The target, a DUF1579 domain-containing protein: MNVSMLKLAVSTSIAVSSHLAGATSVQTSPPIQEKHVLTVEDLNKLSFLIGRWSGNAPDGRTFYEEYSRPEPTLMRSQRYKDASFSEAVNGSTVALKDGKLISTWGEFTWVATSVEDGRVSFSPMNAPSSFSWRRVDTDTVEVTQNWTDEKGAAQSYALELKRVQ

The starting minibinder, 82 residues long: MSEKEELKKFYKKAEKFFEKKGITLEKLREILKSVDEKDYEEKFREFVIAFFKKYGIPDSLEEEFVLFGFLSAALSKLEEEE

This is the structural model for those sequences.
Amino acid sequence: MNVSMLKLAVSTSIAVSSHLAGATSVQTSPPIQEKHVLTVEDLNKLSFLIGRWSGNAPDGRTFYEEYSRPEPTLMRSQRYKDASFSEAVNGSTVALKDGKLISTWGEFTWVATSVEDGRVSFSPMNAPSSFSWRRVDTDTVEVTQNWTDEKGAAQSYALELKRVQ
Amino acid sequence: MSEKEELKKFYKKAEKFFEKKGITLEKLREILKSVDEKDYEEKFREFVIAFFKKYGIPDSLEEEFVLFGFLSAALSKLEEEE
């Protein structure tokens, strides 16, 4: 599989036209609709992230992250210095902008390419990797990141967020 | 743009990113010297671990996503110069 695309085209939904070979039939469902425009309901599918979490950095140290939804169109992440969640460090956002979900950290941006209940994937717009969140259960989220190495080989790294409080 | 040219662009982005943090390619080379692994995946993982031990963990998950990609590019650059 070629996963070397560091930036996926994101603005277009996949439109699929089906033709039934060898038989004439009436499609009993609507055609697959290309969904170009995401809405607040799509951002709601990230609600499983809301709350306070801990995880481990690659070197084993614990980090603390809080996701909140200060506005209907904006989810914010905030990293905290320790388990008291009293001193914030830096953070990022996922925002509904022009019918797209855009993740932003500093100058780096990603756009959502798949939004399902309990599973959301982001492709880089201006970033070296893609990432996704998957709800494992109420208190556990898997975070996966993907990139292409120098040889064009797909690479992956995953961690788990564990809910606290 | 070809994959090779896109990769060169990421090398330049990685250098700029690390430069803003005061982290030169030479400092990254010193970290790589502390890694005694021949398998690429293990070498990269140990390189990242050593980087985080020296410079601290990221201020966000998104910073980690950026760091993994840019450290991968830096490792490639450092090994190319060997």

The site lay mostly on the target's strands, where aromatic residues such as F63, W105, F108, W110 and W147 were flanked by loops carrying P58 and P128. The binder laid helix 4 across this surface, supported by helices 1 and 3 and the loop before helix 4. All structures here were modeled, so every effect on binding is a prediction, not a measurement. Each candidate was compared with its parent sequence, the best design up to that point.

## Candidate 1: E62Y and F68I

These two helix 4 swaps were computed to be strongly unfavorable. Tyrosine at 62 removed a negative charge near target E65 and hydrogen-bonded to target S103. The smaller isoleucine at 68, however, lost target P58 and Y157, and binder E64 lost its hydrogen bond to target Q145. Those losses may have outweighed the gains.

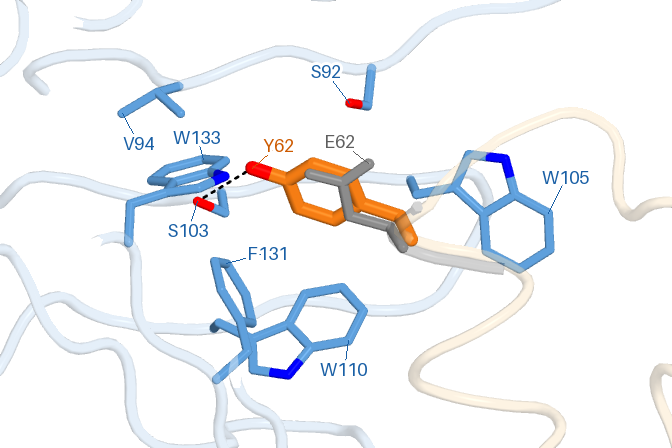
E62Y among target S92, S103, W105 and W110, with the old side chain gray, the new one orange and target residues blue. Only one of the repeated predictions is pictured each time, with dashes for its possible hydrogen bonds; the description keeps to bonds found in a majority of the models.

## Candidate 2: L61V and E63D

Shortening these helix 4 residues made binding far less likely, by the model. Binder L61 had rested against target F63, E65, L159 and L161, and binder E63 against target W105. The variant could not be placed reliably, so insufficient reach is only a possible explanation.

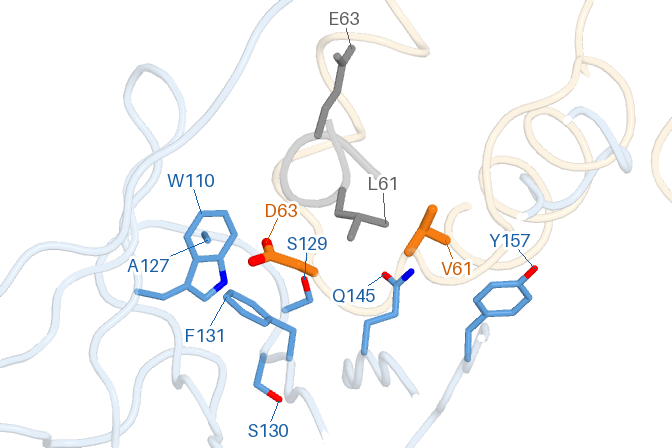
L61V and E63D overlaid on the parent's pose, with target W110, F131, Q145 and Y157.

## Candidate 3: D59T and E62I

D59T in the loop and E62I in helix 4 were also computed to be very unfavorable. In the parent sequence, binder D59 touched target V89 and N90, while binder E62 hydrogen-bonded to target S92. An isoleucine side chain cannot make that bond, but without a dependable model of the complex, the cause stayed uncertain.

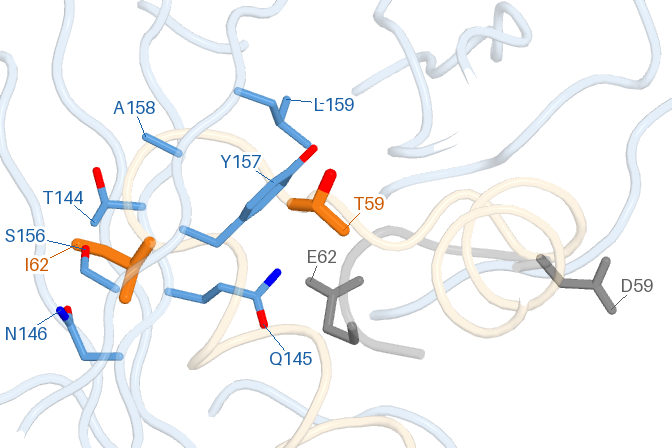
E62I and D59T overlaid on the parent's pose, with target Q145, Y157 and L159.

## Candidate 4: L61H and F68V

By the model, this helix 4 pair left the design much less likely to bind. Histidine at 61 made hydrogen bonds to target E65 and R79 but lost target L161. Valine at 68 no longer reached target P58, and binder E64 again lost its bond to target Q145. New polar contacts apparently did not make up for the nonpolar packing given away.

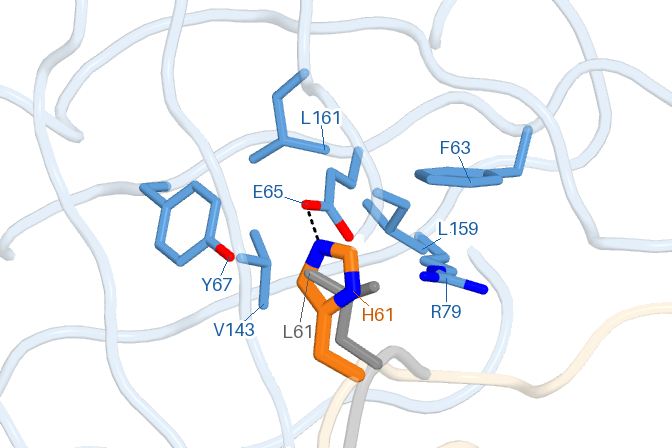
L61H beside target F63, E65, R79 and L159.

## Candidate 5: I57L and L61Y

The computed effect of I57L in the loop with L61Y in helix 4 was heavily unfavorable. Leucine at 57 lost target F63, while tyrosine at 61 kept that position's partners and added target V143. The bond from binder E64 to target Q145 disappeared, perhaps because the larger ring changed how the helix sat.

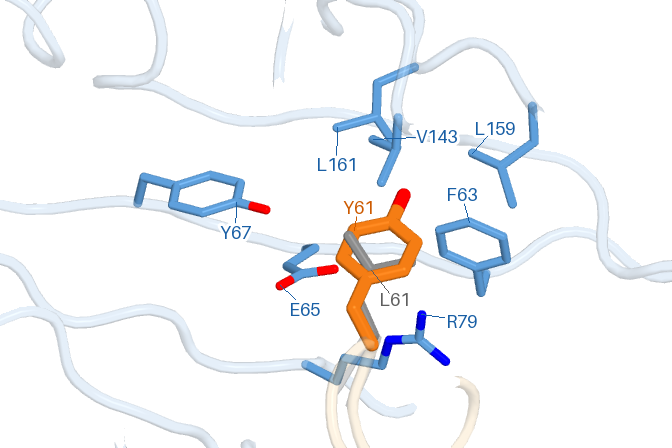
L61Y among target F63, V143, L159 and L161.

## Candidate 6: E3T and F65N

E3T in helix 1 and F65N in helix 4 were computed to be roughly neutral, and were not kept. Threonine at 3 touched target G152. Asparagine at 65 gave up the ring's contact with target V143 but hydrogen-bonded to target W110, Q145 and the S130 backbone. These polar partners plausibly compensated for the missing phenylalanine.

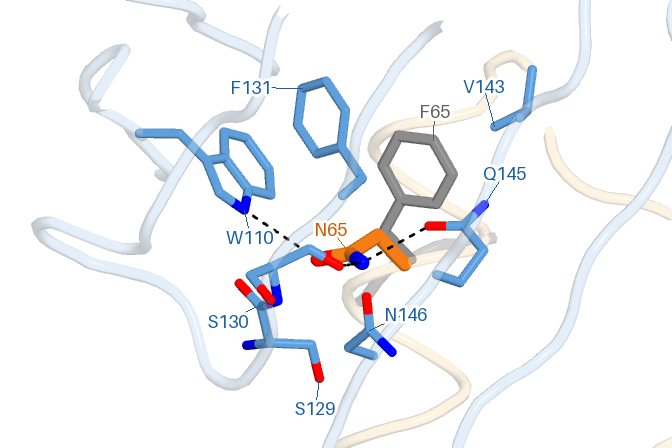
F65N with target W110, S130, F131 and Q145.

## Candidate 7: E41Y and E63I

With E41Y in helix 3 and E63I in helix 4, the model made binding much less likely. Local contacts did not explain it: position 41 still only grazed target Q155, and position 63 still lay against target W105. The binder as a whole shifted, though, losing the salt bridge from its K20 to target E107 and the bond from its E64 to target Q145.

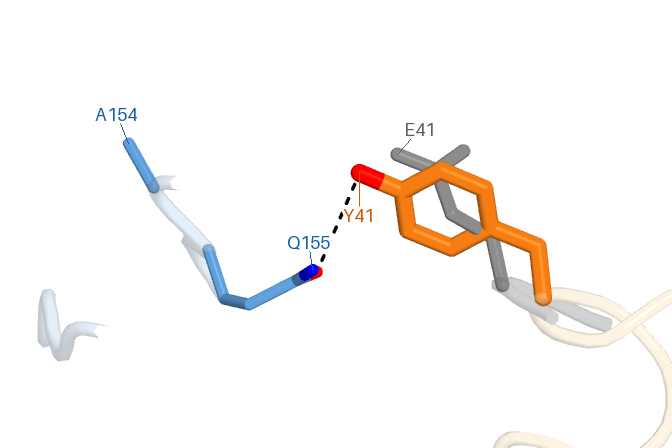
E41Y near target A154 and Q155.

## Candidate 8: F17Y and D59V

F17Y in helix 1 and D59V in the loop were computed to be favorable, and both entered the parent sequence. Tyrosine preserved the aromatic packing against target W105 and F108, while valine kept target N90 but lost V89. Elsewhere, binder F10 gained target M125, N126 and A127, although binder K20 lost its salt bridge. The broader packing may have helped, but it had also appeared in candidate 1, and neither swap was tested alone.

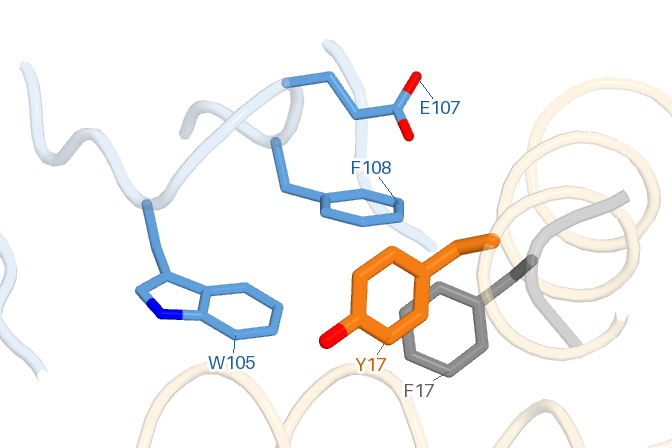
F17Y beside target W105, E107 and F108.

## Candidate 9: E62Y and G69P

These helix 4 swaps left the design about as likely to bind, by the model, so the parent sequence stayed. Tyrosine again bonded to target S103. Glycine at 69 had scarcely reached target W147, whereas proline met both W147 and P128 of the target. The contrast with candidate 1 casts suspicion on F68I there, although proline could have masked a cost of tyrosine here.

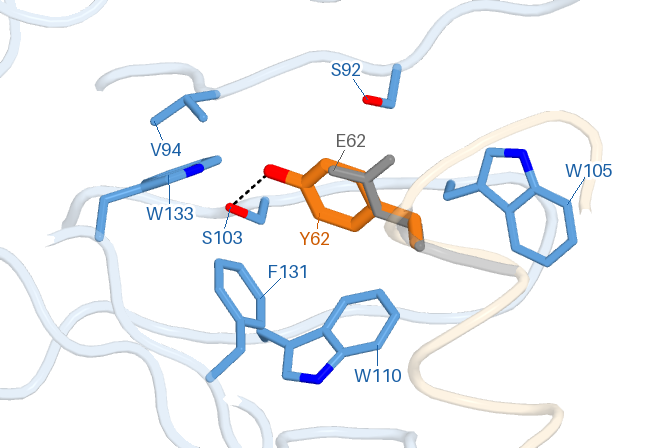
E62Y surrounded by target S103, W105, W110 and W133.

## Candidate 10: F52N and I57T

F52N in helix 3 and I57T in the loop made little computed difference and were dropped. Asparagine kept target D59 but lost target A57, P58 and a backbone hydrogen bond with R61; threonine kept only target A57. A new salt bridge between binder K13 and target E107 may have offset the thinner packing.

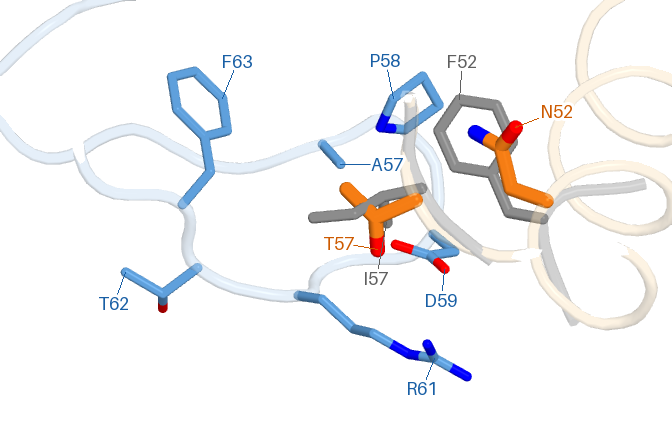
I57T and F52N alongside target A57, P58, D59 and R61.

## Candidate 11: E3D and Y17R

This helix 1 pair was computed to be highly unfavorable. Binder E3 had no consistent partner, whereas binder Y17 had leaned on target W105 and F108. Replacing that ring with a flexible, charged side chain seems the likelier problem, but the model found no trustworthy arrangement in which to check.

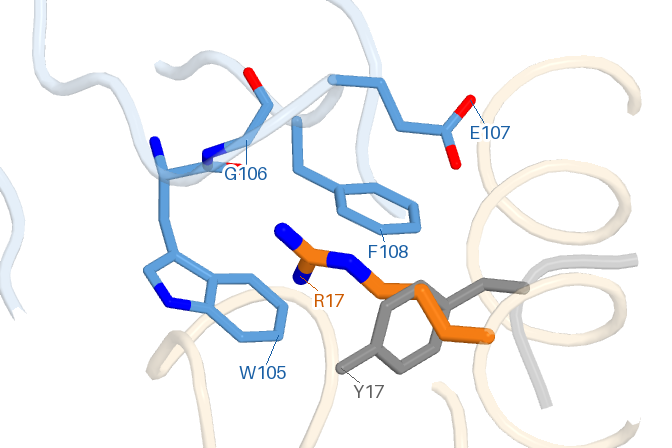
Y17R overlaid on the parent's pose, with target W105, E107 and F108.

## Candidate 12: F52W and L61R

Binding became far less likely in the model with F52W in helix 3 and L61R in helix 4. Tryptophan retained most of the old contacts. Arginine formed a salt bridge with target E65, but lost target F63 and came near the positive target R79. Binder E64 also lost its bond to target Q145. A long, charged side chain probably fitted poorly in this partly nonpolar spot.

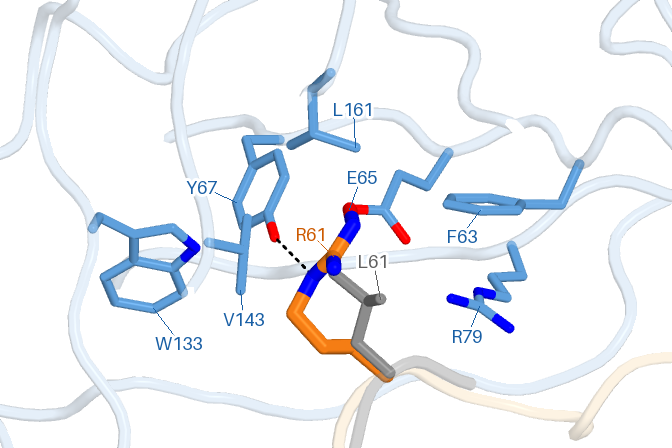
L61R among target F63, E65, Y67 and R79.

## Candidate 13: E3D and S60K

E3D in helix 1, now paired with S60K in the loop, was computed to be sharply unfavorable. The small serine had hydrogen-bonded to target W105, and lysine may have been too long for that role. No reliable complex emerged, and since E3D also featured in candidate 11, it could not be cleared.

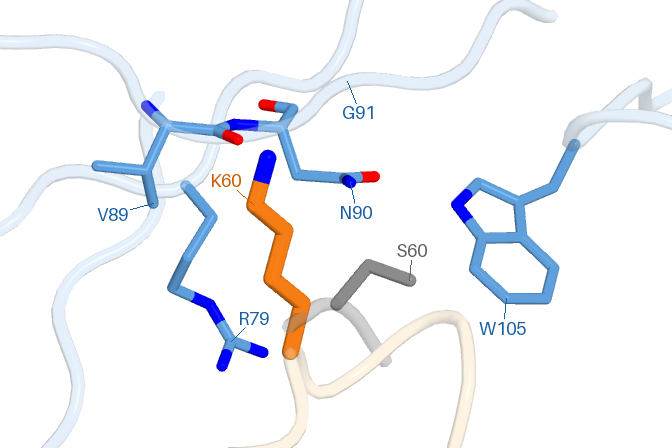
S60K overlaid on the parent's pose, with target R79, N90 and W105.

## Candidate 14: F52I and G69P

F52I in helix 3 with G69P in helix 4 was more likely to bind, by the model, and both swaps were carried forward. Isoleucine lost target A57 but held target P58, D59 and the backbone bond with R61. Proline again met target P128 and W147, binder F68 gained target P58, and binder K13 formed a salt bridge with target E107. Proline often strains a helix, but here it may have filled space left by glycine. Given candidate 9, the credit belongs to the pair.

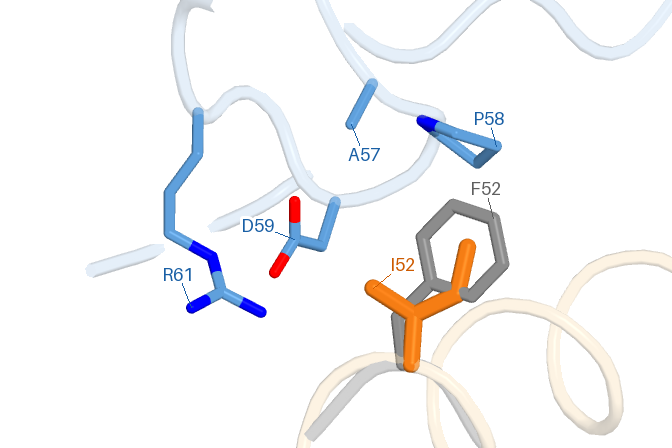
F52I next to target A57, P58, D59 and R61.

## Candidate 15: L7I and Y11R

These helix 1 swaps were computed to be about neutral and were not adopted. Isoleucine at 7 loosened the contact with target T148. Arginine at 11 lost target P128, kept the bond to the target T148 backbone, and added one to the D149 backbone plus a salt bridge with target E150. Polar gains and packing losses seemingly balanced.

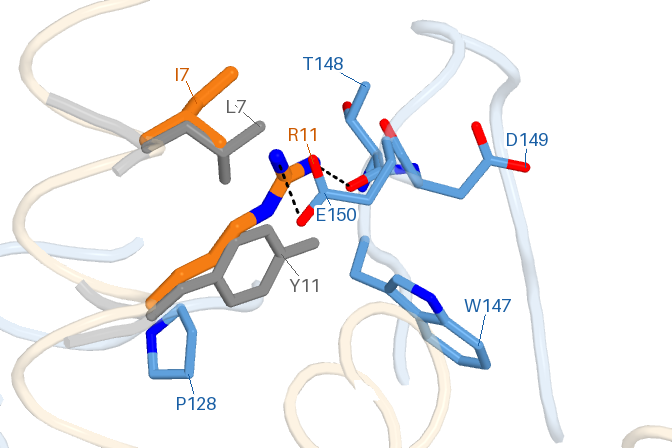
Y11R and L7I with target P128, T148, D149 and E150.

## What the predictions favor

The best design was candidate 14, carrying F17Y, F52I, D59V and G69P: MSEKEELKKFYKKAEKYFEKKGITLEKLREILKSVDEKDYEEKFREFVIAFIKKYGIPVSLEEEFVLFPFLSAALSKLEEEE

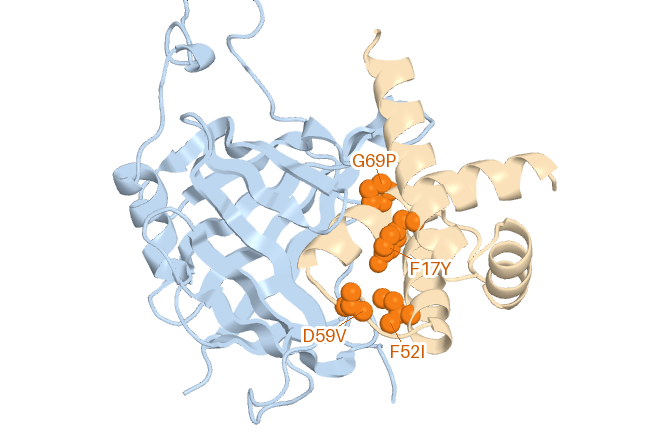
The final complex, with the target pale blue, the binder pale orange and side chains changed from the start as orange spheres.

The predictions favor an interface built on binder helix 4: leucine at 61 against target F63, phenylalanine at 68 spanning target P58, W147 and Y157, and proline at 69, at least alongside isoleucine at 52. Binder E64 seems worth protecting, since its bond to target Q145 vanished in every unfavorable candidate that could be placed. On helix 1, the favored design sets rings at 10 and 17 against the target's P128 loop and W105/F108 patch, with lysine at 13 facing target E107.

In paired swaps, the model tolerated tyrosine at binder position 62 and asparagine at 65, each with hydrogen-bond partners, as well as smaller polar residues at 52 and 57. With the caveat that no swap was isolated, the predictions argue against replacing binder L61 or E63, shrinking binder F68, or putting long, positive side chains at binder positions 17 and 60.